Nanobody variants against a Bacteroidota nucleotidyltransferase

Target, a nucleotidyltransferase from Bacteroidota (possibly a single domain of it): MLQTQTVSENTLALIKRLMADPQLNDFLLVGGTALALTIGHRLSVDIDLFAFDSFDAALIANHLKSVYYAEEVKPRESSLICFIDQVKVDLITHPYPEVSPHNQIDGIRIMSLSDIAAMKLHAIVRSGSRLKDFVDICFLLEKMPLAEMYAAYEEKYSPHSRAAVARMALTDTSGVNLNDEIRLSYLSFNWEATKQRLQEALEFTQKIFPAMKQNRIRNDPPEKKRGFRM

Starting nanobody, numbered sequentially rather than by an antibody scheme: DVQLVESGGGLVQAGGSLRLSCAASGFTVNNVVMYWGRQAPGKGREWVSGILPNRDLTAYASSVKGRFTISRDNAKNTLYLQMNNLKPEDTALYYCARDGLYDGDPDDFEYWGQGTQVTVSS

A model of the two together, with the target as the first chain:
Amino acid sequence: MLQTQTVSENTLALIKRLMADPQLNDFLLVGGTALALTIGHRLSVDIDLFAFDSFDAALIANHLKSVYYAEEVKPRESSLICFIDQVKVDLITHPYPEVSPHNQIDGIRIMSLSDIAAMKLHAIVRSGSRLKDFVDICFLLEKMPLAEMYAAYEEKYSPHSRAAVARMALTDTSGVNLNDEIRLSYLSFNWEATKQRLQEALEFTQKIFPAMKQNRIRNDPPEKKRGFRM
Amino acid sequence: DVQLVESGGGLVQAGGSLRLSCAASGFTVNNVVMYWGRQAPGKGREWVSGILPNRDLTAYASSVKGRFTISRDNAKNTLYLQMNNLKPEDTALYYCARDGLYDGDPDDFEYWGQGTQVTVSS
């Protein structure tokens, strides 16, 4: 069941519209929004769509402009960034096999948690400055051990990826931009707690972490009040 | 237009040291994951060491950890491998490479040099 409280109603409606578009059949929802819809840990605002095969970025750009009134459309070789109704949408050729089959839930094609974990490690290796990537690994540790994330990373990006490189990237949080906004769904964000969990996971790579807990004023909200609906 | 040129190999006695250099052109070494690999005769390629973009974080294969040091000089756009306490099993063609993880960006294609031979005599 999708955790729709992690996205705005506008963003969810746009995701469903993009998923139903025949011109975009080969794209899967990935990244932070795919993770947030799956595990419900934080708010997410961007739409990231990956395809295995290359696509005609100019053709898709024209389609998005005419049908979705996309703005600031920036096509590149096998990638495209635009804004639709102020929502950032990235379409990218990502020619790496799925480690596990993607899911289809409520008309949305969503990459598996193993593939998302591999992509988050890849993002941290290449940048290491985005707070949300470290936060996402921290909550993924509630679903799978770090050793499994390393295995997925090495499998997905073989032969270029090395667990040793991902481990080193995870040990250095000094470049993380702490001014980035993080809004957790049910917890106050705590960077020191995040770092402690990451450090523990780096030492005990087979550990699956318990859910972080905090008392809520209302423990069982009504169904239609979940997510961004008010 | 991307070029990687390794140098500094040679014949050395066991226990000795060599410093390999990798001069890069056509891209900035600090912006990508760079690594050293090696290939011994009749064997597959072995990853030796890597260095992360924009950071002085390094990783090593267990067979070389503590003996080899990867570094980068951004002003010269050059990657180095300092090899100490060399062993006969370190004999190989050593090459530097740029990480080739493809994300639709032409600069993400993997490139490697022709390599420099290191021979360690017993």

All structures here are predicted, and every statement about binding is computed from their interfaces rather than measured.

1. The swap is R55→Q in CDR2 of the starting nanobody, which serves as the reference. R55 hydrogen bonds to the backbone of target I124 and V125. The calculation strongly disfavors the variant. It cannot be placed on the target with confidence, perhaps because glutamine, though a hydrogen bond donor, lacks the reach and positive charge of arginine.

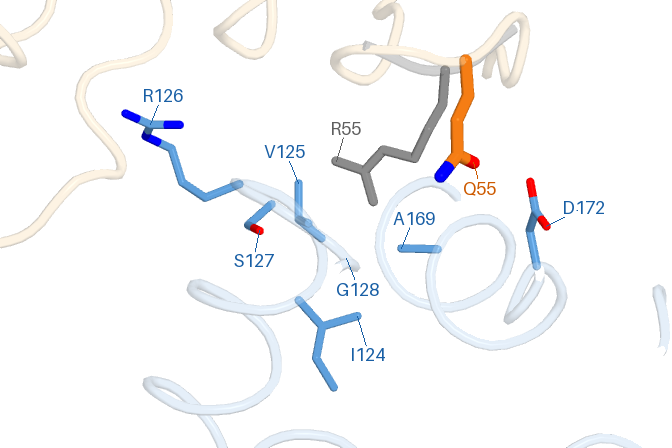
R55→Q near target I124 and V125, with the old side chain in gray, the new one in orange and target residues in blue. Here and below, any dashes link polar atoms that lie close in one sampled model; the description keeps to bonds found in a majority of the models.

2. R55→N puts a shorter amide in place of the same arginine and its bonds to target I124 and V125. By the model, this variant is far less likely to bind. Again no reliable pose emerges, and asparagine probably stops well short of the target backbone.

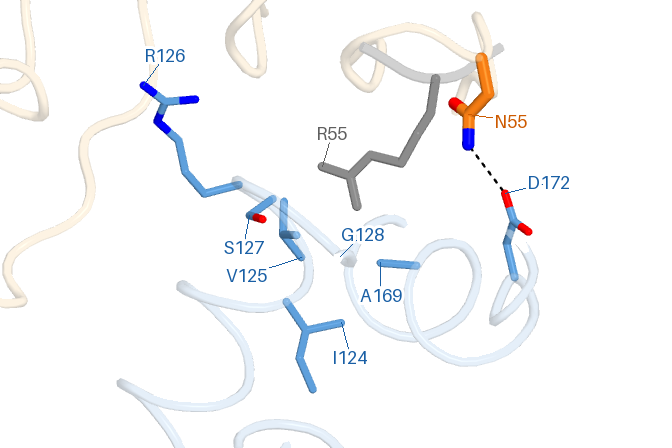
R55→N beside the target stretch from I124 to G128.

3. E110→G removes a CDR3 side chain that rests against target H160 and hydrogen bonds to it. The calculation is indifferent, and the reference keeps E110. Glycine makes no lasting contact, and the salt bridge from binder D105 to target R76 also disappears. Neither polar contact seems to contribute much, possibly because water competes well for both.

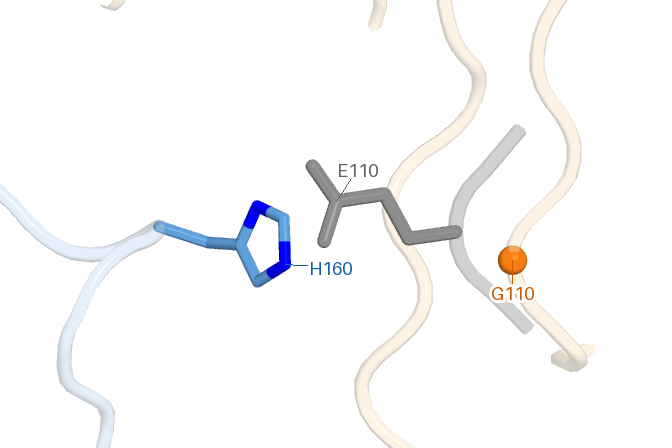
E110→G next to target H160.

4. R55→E reverses the charge of the CDR2 residue that bonds to the backbone of target I124 and V125. This swap is heavily disfavored by the calculation, and the nanobody has no dependable placement. Glutamate cannot donate hydrogen bonds to backbone carbonyls, and nearby target D172 may also repel it.

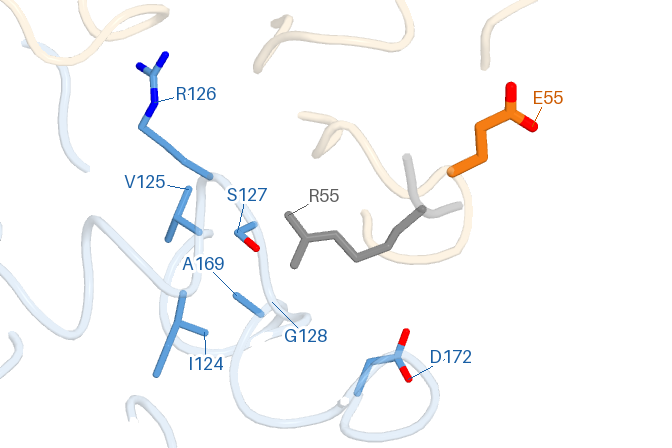
R55→E, with the variant laid onto the reference pose, near target I124, V125 and D172.

5. Two swaps come together, R55→T in CDR2 and D108→Q in CDR3. R55 holds the backbone of target I124 and V125, while D108 forms a salt bridge with target R126. The model finds the pair less likely to bind. The pose is too uncertain to read new contacts from. Loss of the arginine is a plausible cause, given the earlier variants, but the share of each swap cannot be separated.

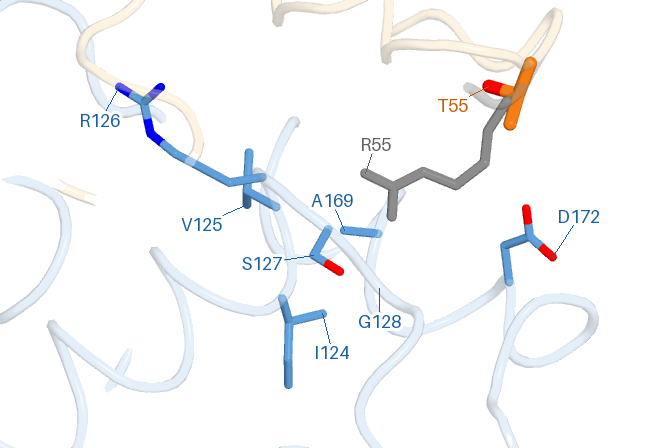
R55→T, one of the paired swaps, beside target I124, V125 and R126.

6. V33→L in CDR1 is combined with G100→S in CDR3. V33 only grazes target V125, and G100 sits at the edge of contact with target Y96. The calculation favors this variant, which becomes the reference with both swaps. L33 packs against target V165, while S100 lightly brushes target Y96 and H122. Binder L52 now also reaches V165, and binder D99 settles against target H160. The longer leucine plausibly fills out a nonpolar patch, although neither swap is tested alone.

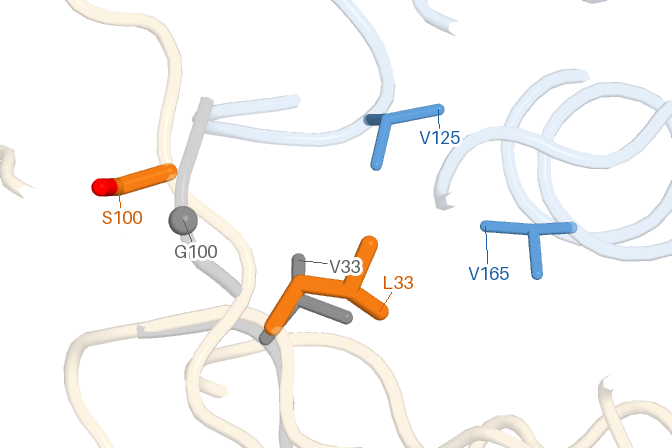
The V33→L and G100→S variant, with target V125 and V165.

7. D103→E lengthens an acidic CDR3 side chain that makes only glancing contact with target S79, I92 and R126. Binding is more likely, by the model, and E103 is carried into the reference. The glutamate hydrogen bonds to target H94, and binder S100 gains a hydrogen bond to target R126. In exchange, binder Y102 leaves target Y96, and binder G104 loses its backbone bond with target S78. The extra methylene may provide the reach to H94, though the wider shift in loop contacts could matter as much.

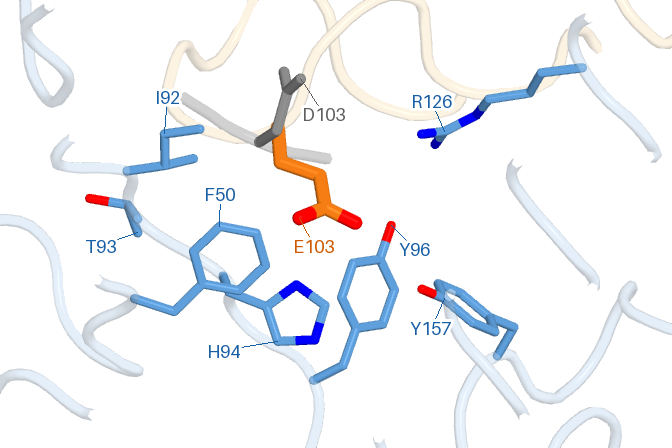
D103→E among target I92, H94, Y96 and R126.

8. Y102→R replaces a CDR3 ring that by now only skims target R76. The variant is about as likely to bind as the reference, by the model, and is not kept. R102 lies close to the like charge of R76, while binder E103 gains a hydrogen bond to target Y157. These effects may cancel, or the position may simply matter little in this pose.

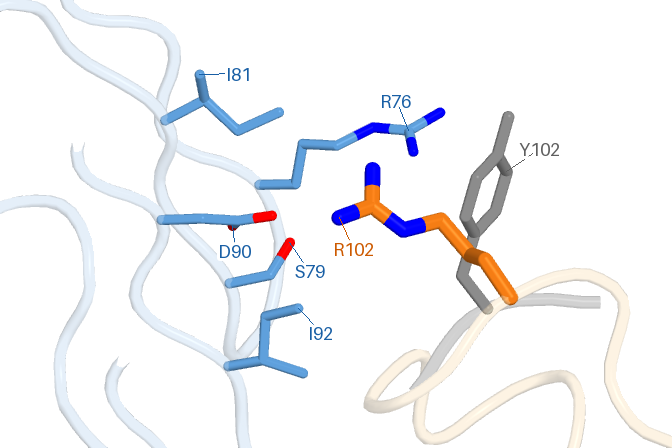
Y102→R near target R76, S79 and D90.

9. D105→P changes a CDR3 residue that has no persistent target contact in the current reference. The calculation disfavors it. Proline makes faint contact with target S78, but binder S100 loses its bond to target R126 and binder P106 comes away from target E77. A likely reason is that consecutive prolines restrict the loop, so even a residue without a partner can affect its neighbors.

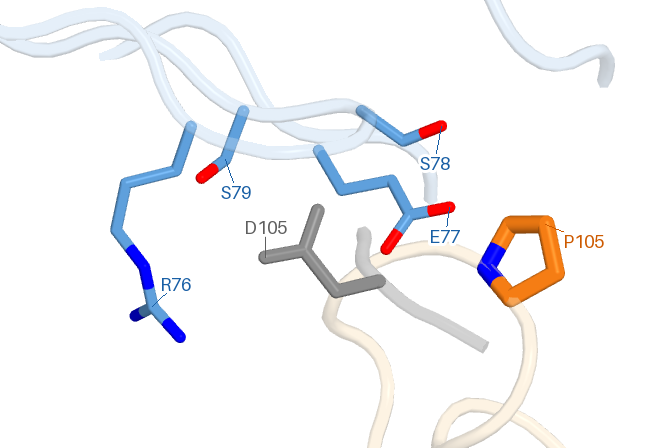
D105→P alongside target R76, E77, S78 and S79.

10. E103→P exchanges the CDR3 glutamate that hydrogen bonds to target H94. By the model, the result is less likely to bind, so E103 stays. Proline lies against target H94, Y96, H122 and R126. Binder Y35 gains a hydrogen bond to target H160, and target R126 bonds to the backbone of binder L101 instead of to S100. The added contacts do not explain the outcome; backbone strain or the lost polar bonds may outweigh them.

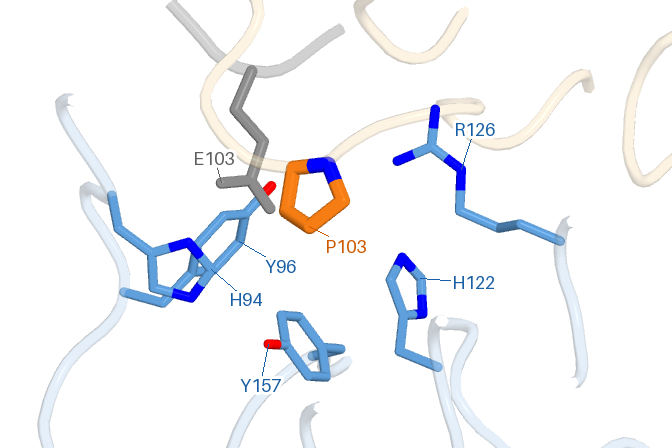
E103→P, with the old binder laid onto the new pose, among target H94, Y96, H122 and R126.

11. L52→K puts a charged side chain where a CDR2 leucine nestles against target V165 and A169. The variant is strongly disfavored by the calculation. No trustworthy pose remains, probably because these nonpolar helix residues offer lysine nothing in return for the water it would have to shed.

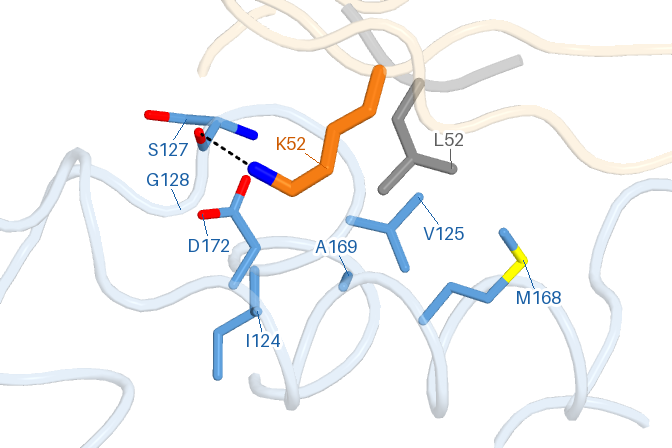
L52→K near target V125, M168 and A169.

12. S100→M and P106→H are made together in CDR3. S100 hydrogen bonds to target R126, and P106 leans on target E77. The model makes this variant much less likely to bind. M100 packs against target P95 and Y96, while H106 contacts target E77 and S78 and hydrogen bonds to the latter. Binder Y102 picks up target F50 and M119, but binder E103 loses its bond to target H94. The loop appears to adopt a less suitable arrangement despite the new packing, and neither swap can be singled out.

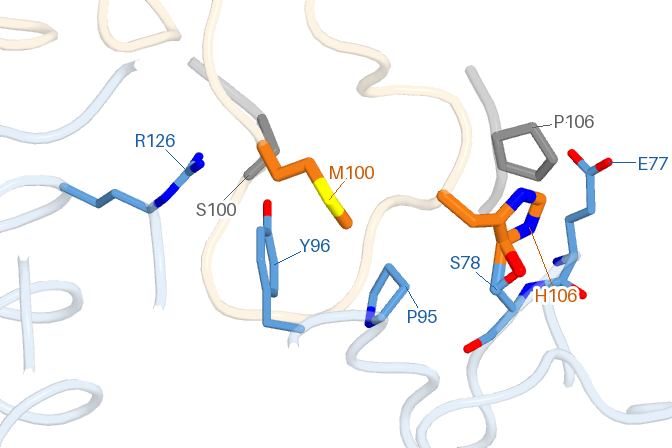
S100→M and P106→H with target E77, S78, P95, Y96 and R126.

13. Y102→A trims away the CDR3 ring that lies marginally against target R76. The calculation neither favors nor disfavors the swap, and the reference is unchanged. Alanine just brushes target I92 and R126. With tyrosine, arginine and alanine all faring alike, this side chain seems to carry little of the interface.

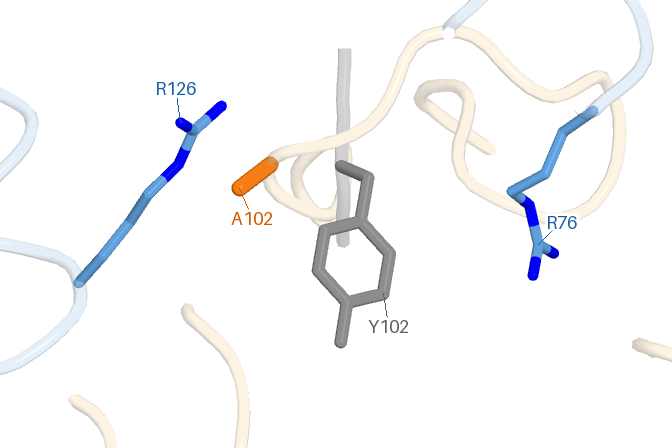
Y102→A with target R76 and R126.

14. R55→G removes the CDR2 side chain that, in this reference, hydrogen bonds to the backbone of target I124, V125 and S127. Binding becomes far less likely, by the model, and the complex has no well-defined pose. Glycine offers nothing to replace these bonds, and the swaps carried forward apparently do not make them dispensable.

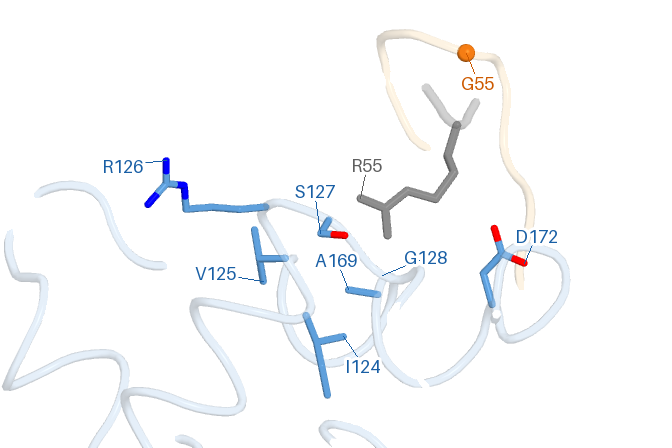
R55→G beside target I124, V125 and S127.

15. D99→F puts an aromatic ring in CDR3, where the aspartate currently hydrogen bonds to target H122 and forms a salt bridge with target R126. This variant is favored by the calculation and becomes the reference. F99 packs against target H122, Y157 and H160. Binder Y35 gains a hydrogen bond to H160, and binder R55 bonds to the backbone of R126 and rests on target S127. The bonds from binder S100 to R126 and from binder E103 to target H94 are lost. Burying a ring among the target's rings plausibly yields more than the polar contacts given up.

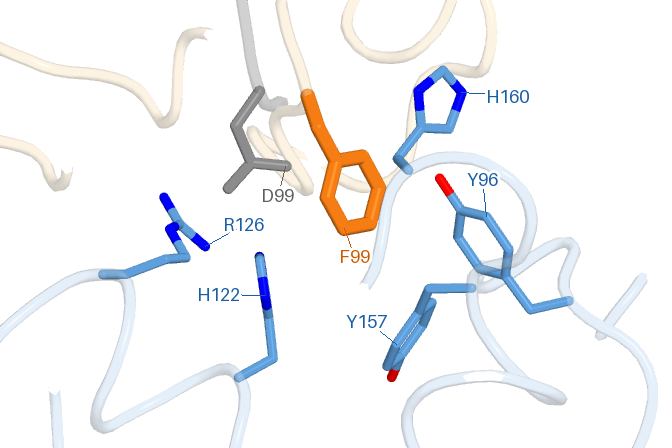
D99→F among target H122, R126, Y157 and H160.

16. R55→Y in CDR2 is paired with Y102→W in CDR3. R55 bonds to the backbone of target I124, V125 and R126 and touches S127, whereas Y102 has no consistent partner. The calculation disfavors the pair by a wide margin, and the reference stands. No credible pose is found. The earlier single swaps point to loss of the arginine as the likelier cause, although tryptophan is not tested separately.

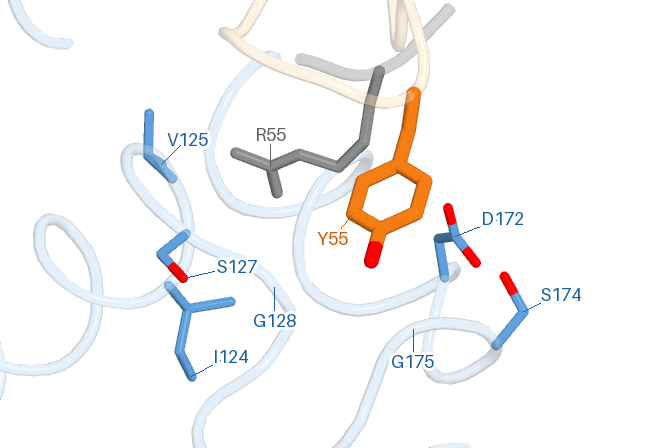
R55→Y, with the variant laid onto the reference pose, near target I124, V125, S127 and D172.

The best design overall is variant 15, which carries V33→L, D99→F, G100→S and D103→E. By the model, it is far more likely to bind than the starting nanobody, and its interface is predicted with confidence.

Final sequence: DVQLVESGGGLVQAGGSLRLSCAASGFTVNNVLMYWGRQAPGKGREWVSGILPNRDLTAYASSVKGRFTISRDNAKNTLYLQMNNLKPEDTALYYCARFSLYEGDPDDFEYWGQGTQVTVSS

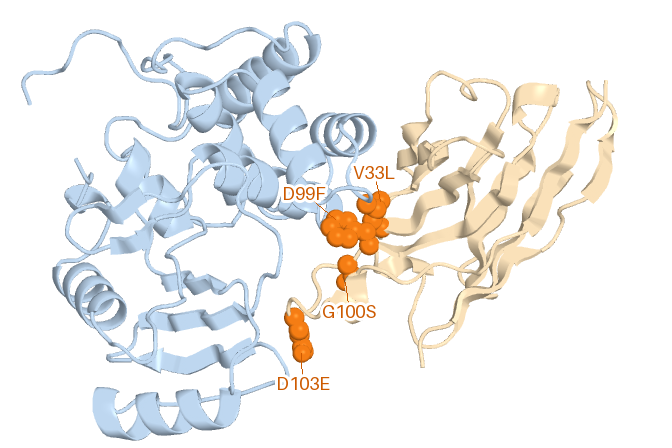
The whole final complex, with the target in pale blue, the binder in pale orange and the side chains that differ from the start as orange spheres.

Against this target, the predictions favor arginine at binder position 55 above all, donating hydrogen bonds to the target backbone from I124 to R126. Every variant that replaces it is disfavored. They also favor nonpolar side chains over the target's helices. Binder L33 and L52 cover target V125 and V165, with L52 extending to A169. Binder L57 meets target M168 and D172, and framework W47 and CDR2 A59 flank target V165. Of these, only L52 is changed alone, so the case for the others rests mainly on modelled contacts.

The target's cluster of Y96, H122, Y157 and H160 is best served, in the predictions, by an aromatic ring at binder position 99, with L101 packing alongside and Y35 hydrogen bonding to H160. Glutamate is preferred to aspartate or proline at binder position 103, although its bond to target H94 does not persist in the final design. Binder positions 102 and 110 tolerate the single swaps tried.

The predictions argue against lysine at binder position 52, proline at 103 or 105, and the combination of M100 with H106. Added contacts alone are a poor guide, since the disfavored CDR3 variants can gain packing while disturbing the rest of the loop.